Client: The site I have in mind has a phenylalanine jutting from a helix of a bacterial peptidase M15A C-terminal domain-containing protein.

The target sequence is: MGNLSAHFSREEFACPCGCGLCEPKKELVDLLEEMRKTLGAPVRINSGLRCEAHNQAVGGKDSSAHLCGEAADVSAEGGEKLFSAARAGFLAGAKRIGIGKNFVHVDVSGALPSPRLWTY

My starting minibinder is: QSKEEEAFDFLYELFLEMEDDMKKKVKKNGKVSKDDFENMIDGRLDEFDDGFDDLFKDDDESEDEIEDLKEFFKKLFKAIPKFMYDDLNS

Computed backbone of the complex, before any changes:
């Protein structure tokens, strides 16, 4: 039992800079719980909240959904994992999906057209 | 199982077949050429087009929504085999 939901805790979303940002939006946590249910396995969060300074340091866009707790990068190593994570995100209602070599970005941002998919 | 789930399952099956095709090319020729990769992608996307159209032909959704969904799946399929292609030729 996590401190945000059945399977997720604030620590998993914490900005790496140590600024204290760690509170994702409820809609994102609900999305990730649905993804976990579909995948039948633990979901590892590679990146959750980002403060402005950290977002700039990693080359994130000023409008990044990570800035407002609306996005997470979930670990997905290899093609099978990339497909299953993208599938889980889509079925859970992710508004936007980004495909990286070893992760899938999912977000619940309402500011951009949906569904949207891109690659890194 | 929803039509969207069936489309994902079909797309994943096409990925597995393409993965096998690429591995066979590497075993035979030592690499997958850019032309081979592009031809494999095009062929599998043609298969997807046909299967997707059959799956959704009696659907109530607007034609624009169905076409947007089709483009989402095709973009997804282009992305993931590309990562494998790069790894096999590295």
């Amino acid at each position: 039992m996590g401190n945000l939901s059945a399977h997720f805790s604030r620590e998993e979303f914490a900005c790496p800079c140590g600024c204290g940002l760690c509170e994702p939006k409820k809609e994102l946590v609900d999305l990730l719980e649905e993804m976990r249910k579909t995948l039948g396995a633990p979901v590892r969060i590679n990146s959750g909240l980002r403060c402005e300074a950290h977002n700039q340091a990693v080359g994130g866009k000023d409008s990044s959904a990570h800035l407002c707790g609306e996005a997470a990068d979930v670990s997905a190593e290899g093609g099978e994992k990339l497909f299953s994570a993208a599938r889980a995100g889509f079925l859970a209602g992710a508004k936007r999906i980004g495909i990286g070599k070893n992760f899938v970005h999912v977000d619940v941002s309402g500011a951009l057209p949906s569904p949207r998919l891109w690659t890194y | 199982q929803s039509k969207e789930e069936e489309a994902f399952d079909f797309l994943y099956e096409l990925f597995l077949e393409m993965e096998d095709d690429m591995k066979k090319k590497v075993k035979k020729n030592g690499k997958v050429s850019k032309d081979d990769f592009e031809n494999m992608i095009d062929g599998r996307l043609d298969e997807f087009d046909d299967g997707f159209d059959d799956l959704f032909k009696d659907d109530d959704e607007s034609e624009d929504e169905i076409e947007d969904l089709k483009e989402f799946f095709k973009k997804l399929f282009k992305a993931i085999p590309k990562f494998m292609y790069d790894d096999l030729n590295s």

Consultant: That is target F83. It shares its helix with R87 and F90, near strands carrying I99 and L117, and your binder faces this surface with its first and third helices. All the structures and effects we discuss come from computation, not experiment.

Client: With the starting design as the reference, would F83→D in the binder change how it binds?

Consultant: Yes, it is predicted to bind far more weakly. Binder F83, on the third helix, lies against target I99, G100 and K101. Aspartate only grazes target L82 and K101. A nearby lysine might seem to suit an acid, but no salt bridge forms, and the lost ring surface probably accounts for the drop.

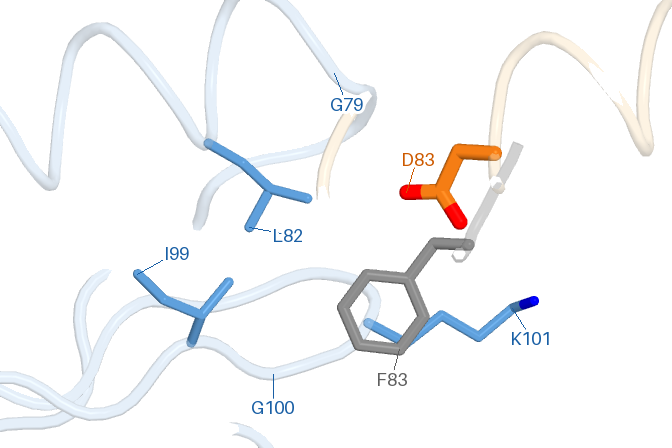
Binder F83→D near target I99, G100 and K101, with the old side chain gray, the new one orange and target residues blue. Throughout, dashed lines are the polar contacts of just the one model drawn; some don't hold up in repeat predictions, and the text doesn't count them.

Client: Does I80→T undermine what the reference does well?

Consultant: Yes, severely, in the prediction. Binder I80, also on the third helix, nestles against target G79, L82 and F83. Threonine keeps L82 and F83 but loses G79, and binder A79 leaves target T119. A smaller side chain with a hydroxyl seems a poor fit for this greasy patch.

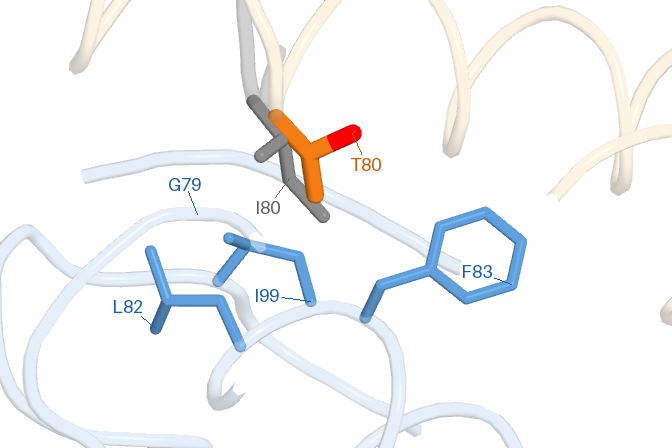
Binder I80→T with target G79, L82, F83 and I99.

Client: How does F72→Y compare with the reference in affinity?

Consultant: Its predicted affinity falls short. From the third helix, binder F72 reaches target F90, I97, P115 and L117, whereas tyrosine holds only F90 and L117. I infer that this hydrophobic hollow has little room for an added hydroxyl.

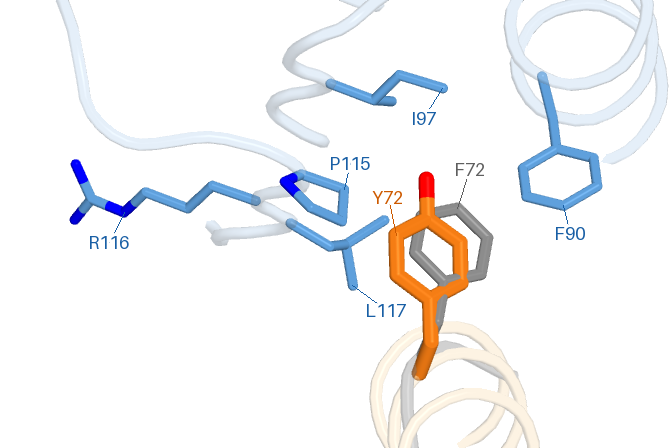
Binder F72→Y with target F90, I97, P115 and L117.

Client: Is the F15→L candidate a stronger binder or a weaker one?

Consultant: Neither; it is modelled as equivalent, and the reference stays. Binder F15, on the first helix, touches target G79 and F83. Leucine gives up G79 but still rests on F83, so an aromatic ring appears optional here.

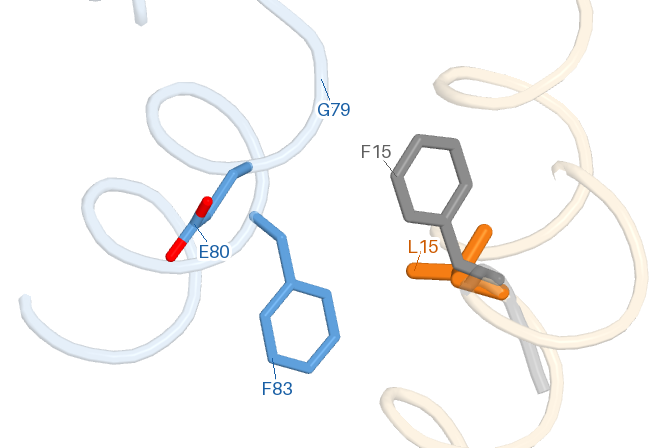
Binder F15→L with target G79, E80 and F83.

Client: Would F8→Q make any difference to binding?

Consultant: Yes, much weaker binding is expected. Binder F8, on the first helix, covers target A86, R87 and F90. Glutamine hydrogen-bonds to target S84 and R87 but leaves A86 and F90, while binder E4 and E5 lose their hold nearby. The new polar bonds apparently cannot replace a broad nonpolar face.

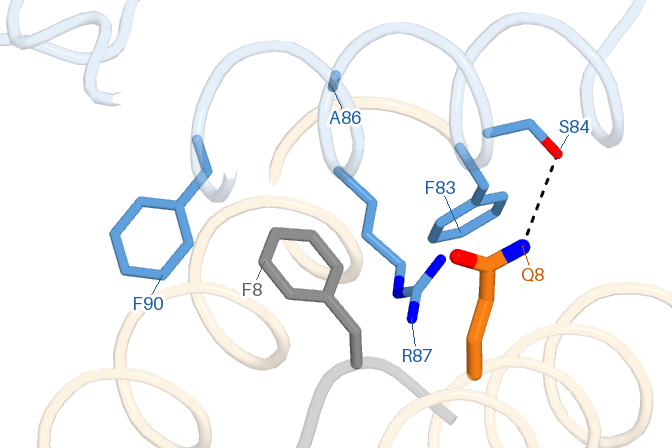
Binder F8→Q with target S84, A86, R87 and F90.

Client: Does L55→I compromise the reference?

Consultant: No, it keeps pace in the predictions, without displacing it. Binder position 55 is on the second helix, and neither residue makes lasting contact with the target. Binder L76 slips off target L117, at no evident cost.

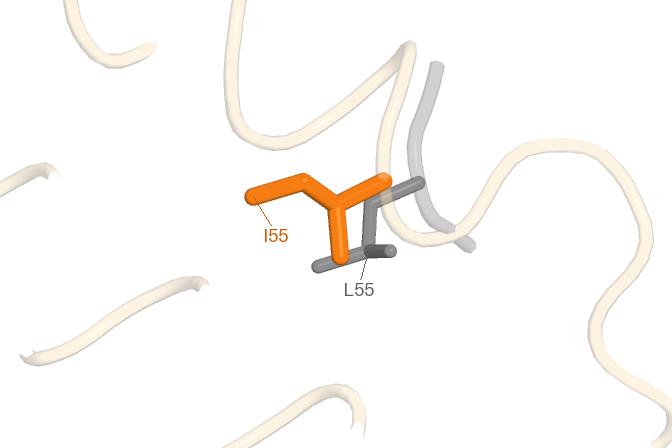
Binder L55→I, with no target residue close enough to draw.

Client: Where does L11→F stand in affinity?

Consultant: Far below the reference, as computed. Both side chains reach from the first helix to target F83, and the salt bridge from binder E5 to target R87 disappears. The contacts hardly explain so large a drop; perhaps the bigger ring crowds its neighbors.

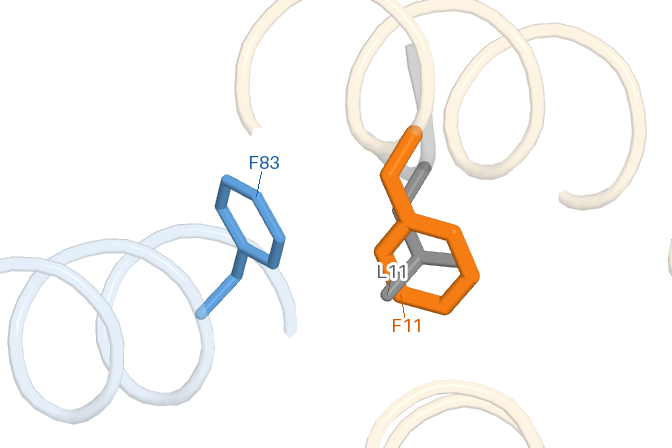
Binder L11→F with target F83.

Client: Which describes K75→F, stronger or weaker?

Consultant: Stronger, by prediction, and it becomes the reference. Binder K75, on the third helix, leans on target L117 and hydrogen-bonds to its backbone. Phenylalanine forfeits that bond but spreads along target L117, W118 and T119. Covering more of this strand plausibly outweighs both the hydrogen bond and the salt bridges that binder E5 and D9 lose with target R87.

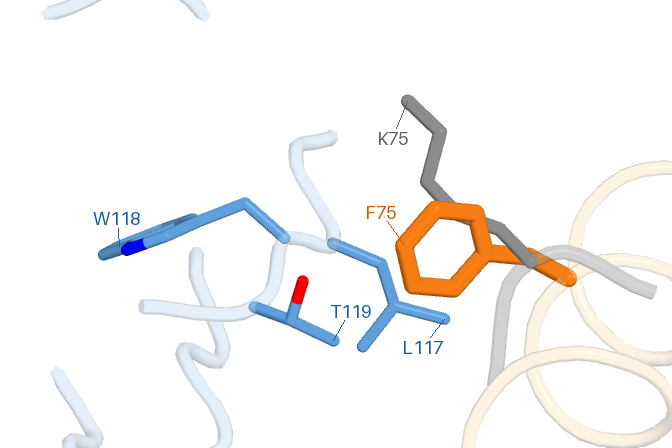
Binder K75→F with target L117, W118 and T119.

Client: Would adding E5→D alter binding?

Consultant: No, essentially no change is predicted, so we leave it out. Binder E5, near the start of the first helix, now rests against target L91. The shorter aspartate forms a salt bridge with target R87 instead, which brings no net gain.

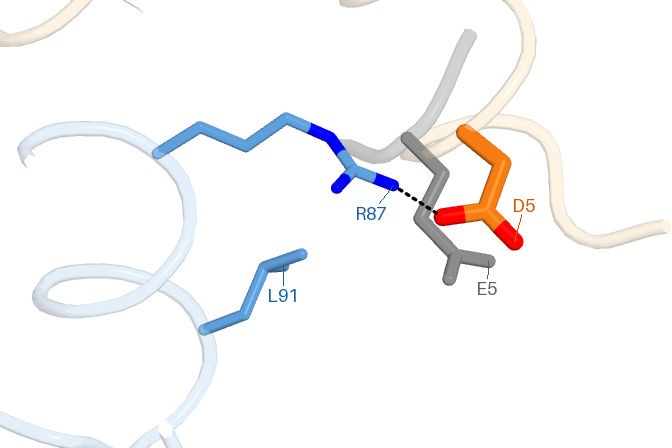
Binder E5→D with target R87 and L91.

Client: Does L76→K erode the reference's strengths?

Consultant: Yes, the modelled loss is large. Binder L76, on the third helix, touches target L117, as does lysine, but neighboring binder F75 loses target T119. The likely trouble is a charge placed amid hydrophobic packing, even though binder D87 regains a salt bridge with target K101.

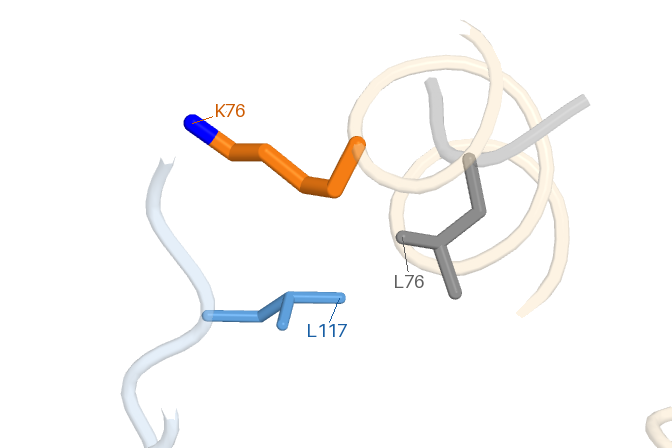
Binder L76→K with target L117, the old binder laid onto the new pose.

Client: How does F15→K measure up in affinity?

Consultant: It is predicted to fall far short. Like phenylalanine, lysine lies against target F83, and it adds a salt bridge with target E80. However, several third-helix contacts vanish, including binder L76 with target L117. Since leucine is tolerated, lysine's charge or flexibility is a likelier problem than the missing ring.

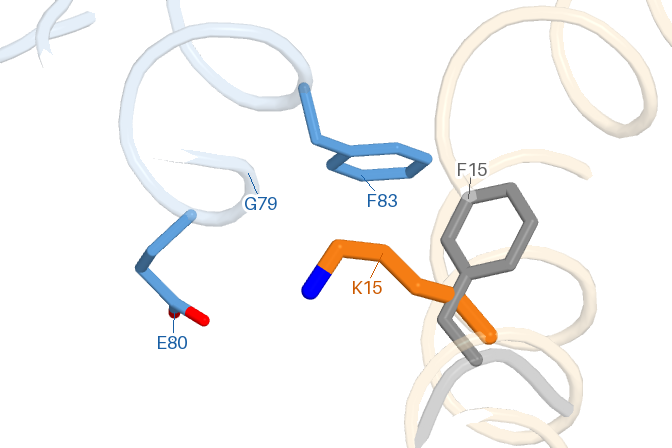
Binder F15→K with target G79, E80 and F83.

Client: Is E19→M a stronger binder than the reference, or a weaker one?

Consultant: A stronger one, as computed, so the reference now carries K75→F/E19→M. Neither residue at this first-helix position holds the target steadily. Elsewhere, binder F15 regains target G79, and binder E4 engages target R87 and L91, while binder E4 and F8 leave target F90. The first helix may settle differently, but no direct contact explains the gain.

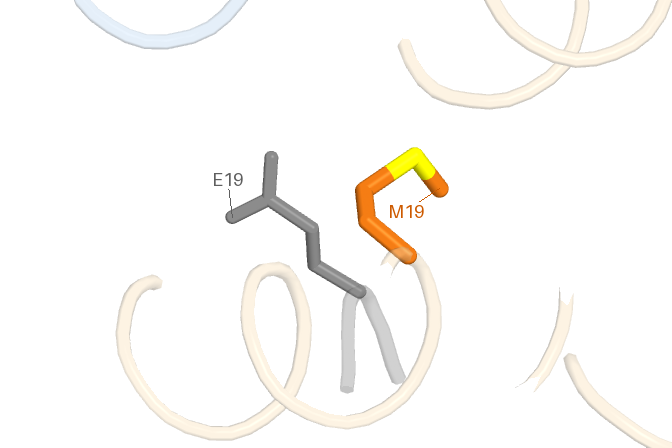
Binder E19→M, with no target residue near enough to show.

Client: Would F15→M bind any differently?

Consultant: Yes, far more weakly in the model. Methionine keeps target F83 and loses G79, and binder E4 lets go of target R87 and L91. Leucine also loses G79, harmlessly, in an earlier reference, so that alone is no explanation. Methionine and lysine are both long and flexible, which suggests the position prefers a firmer hydrophobic shape.

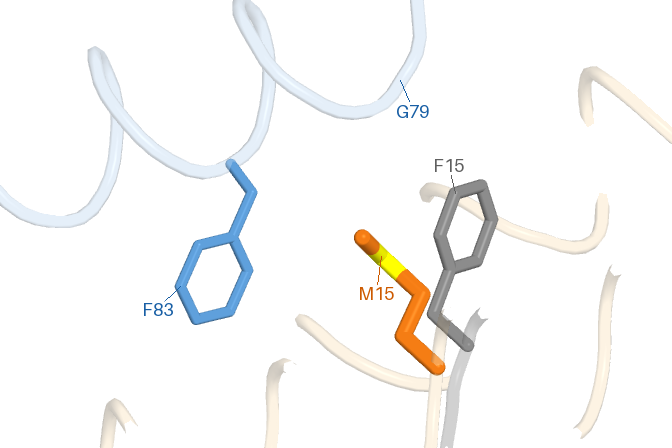
Binder F15→M with target G79 and F83.

Client: Does M84→V undercut the reference?

Consultant: No, its predicted binding holds level, and the reference is unchanged. Binder M84, on the third helix, only brushes target G79 and L82, and valine makes no persistent contact. There seems to be little to lose at this edge.

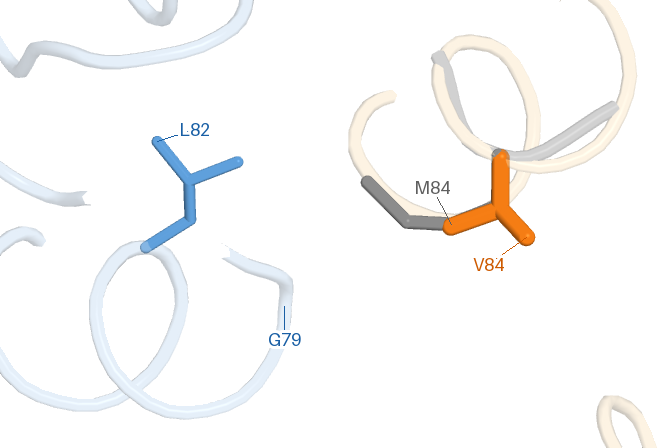
Binder M84→V with target G79 and L82.

Client: How does the affinity of F72→W compare?

Consultant: The predicted affinity is much lower. Tryptophan meets the same target residues as phenylalanine does in this reference: A86, R87, F90, I97 and L117. The contacts therefore leave the loss unexplained. Taken with tyrosine, it suggests a hollow that resents extra bulk or a polar group on the ring.

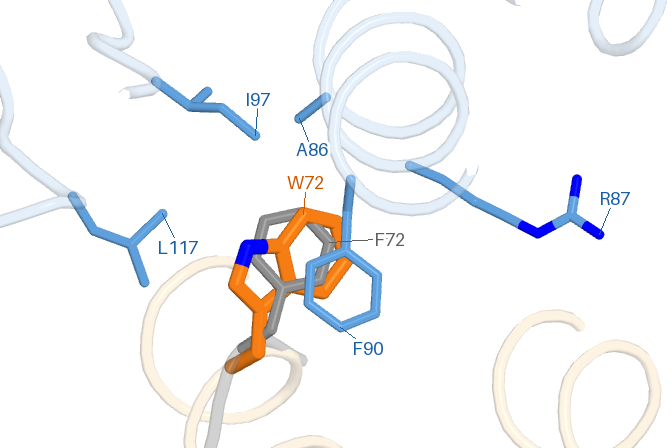
Binder F72→W with target A86, R87, F90, I97 and L117.

Client: Stronger or weaker with F8→M?

Consultant: Much weaker, the prediction says. Binder F8 now lies on target F83 and R87. Methionine keeps R87 but trades F83 for F90, and binder E4 loses target R87 and L91. With glutamine also faring poorly, I infer that the flat ring matters and hydrophobicity alone is insufficient.

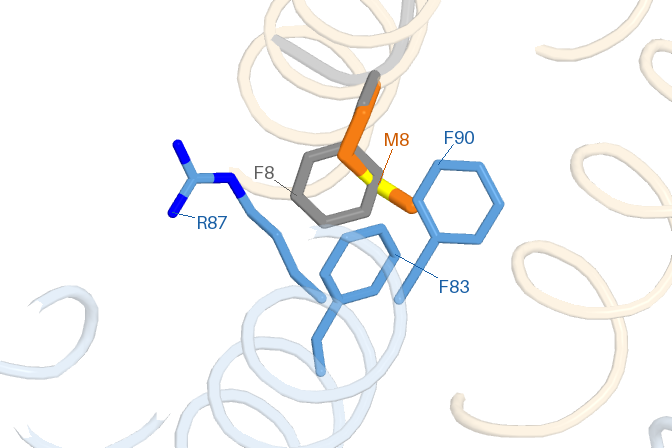
Binder F8→M with target F83, R87 and F90, the old binder laid onto the new pose.

Client: Would E5→R shift binding either way?

Consultant: No, it is expected to bind about equally, and the reference stands. Binder E5 barely reaches target R87 here, and arginine brings a like charge close to it. Since neither this nor aspartate matters much, the position is probably exposed enough to accept either charge.

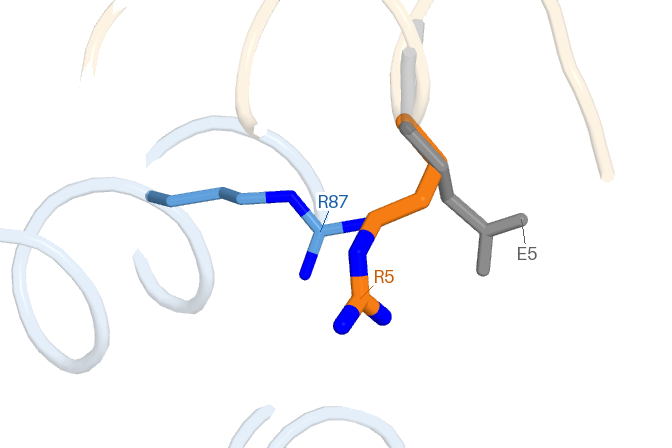
Binder E5→R with target R87.

Client: Does D68→Y detract from the reference?

Consultant: Yes, heavily, according to the predictions. Binder D68, on the third helix, just skims target F90. Tyrosine reaches target P115, but binder F72 loses target A86, and binder E4 loses target R87 and L91. The added ring may unseat more useful contacts than the one it makes.

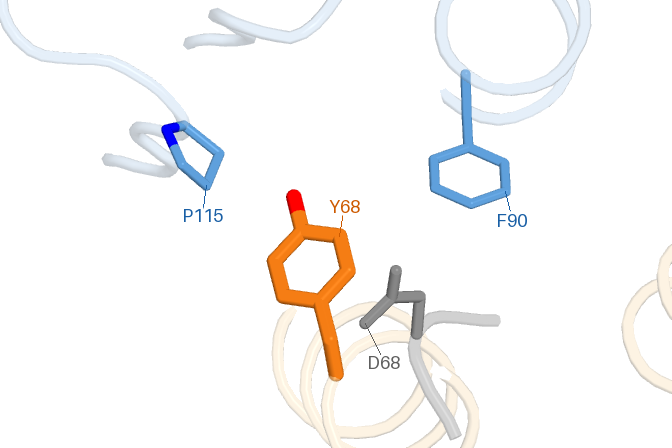
Binder D68→Y with target F90 and P115.

Client: Which design comes out best overall?

Consultant: The K75→F/E19→M design, which is predicted to bind far better than the start, with a confidently modelled interface.

Its sequence is: QSKEEEAFDFLYELFLEMMDDMKKKVKKNGKVSKDDFENMIDGRLDEFDDGFDDLFKDDDESEDEIEDLKEFFKFLFKAIPKFMYDDLNS

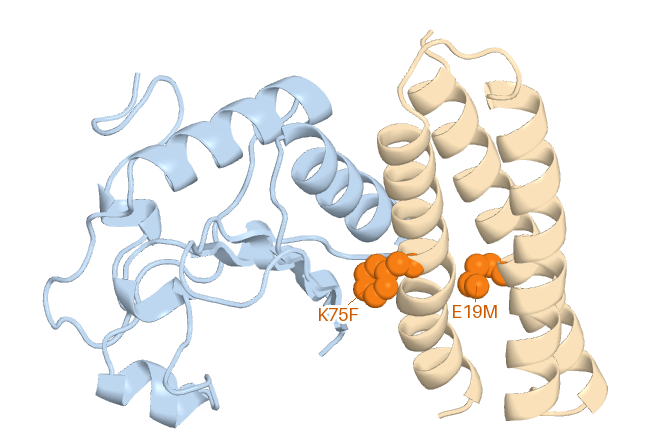
The final complex, with the target pale blue, the binder pale orange and the side chains that differ from the start as orange spheres.

Client: What does this target want from a binder?

Consultant: The predictions favor closely fitted hydrophobic side chains. On the binder's first helix, that means phenylalanine at 8, leucine at 11, and phenylalanine or leucine at 15, gathered with Y12 around target F83. On the third, it means phenylalanine at 72 beside target F90 and I97, phenylalanine at 75 along target L117 to T119, leucine at 76 and isoleucine at 80 against the target helix, and phenylalanine at 83 over target I99 to K101. Methionine at binder 19 is favored too, apparently indirectly.

Salt bridges from binder E4 to target R87 and binder D87 to target K101 flank this core, while binder positions 5, 55 and 84 tolerate the changes tried. The predictions argue against polar or charged replacements in the core, even ones that gain a hydrogen bond or salt bridge. They also disfavor flexible methionine at binder 8 or 15, and added bulk at binder 11, 68 or 72.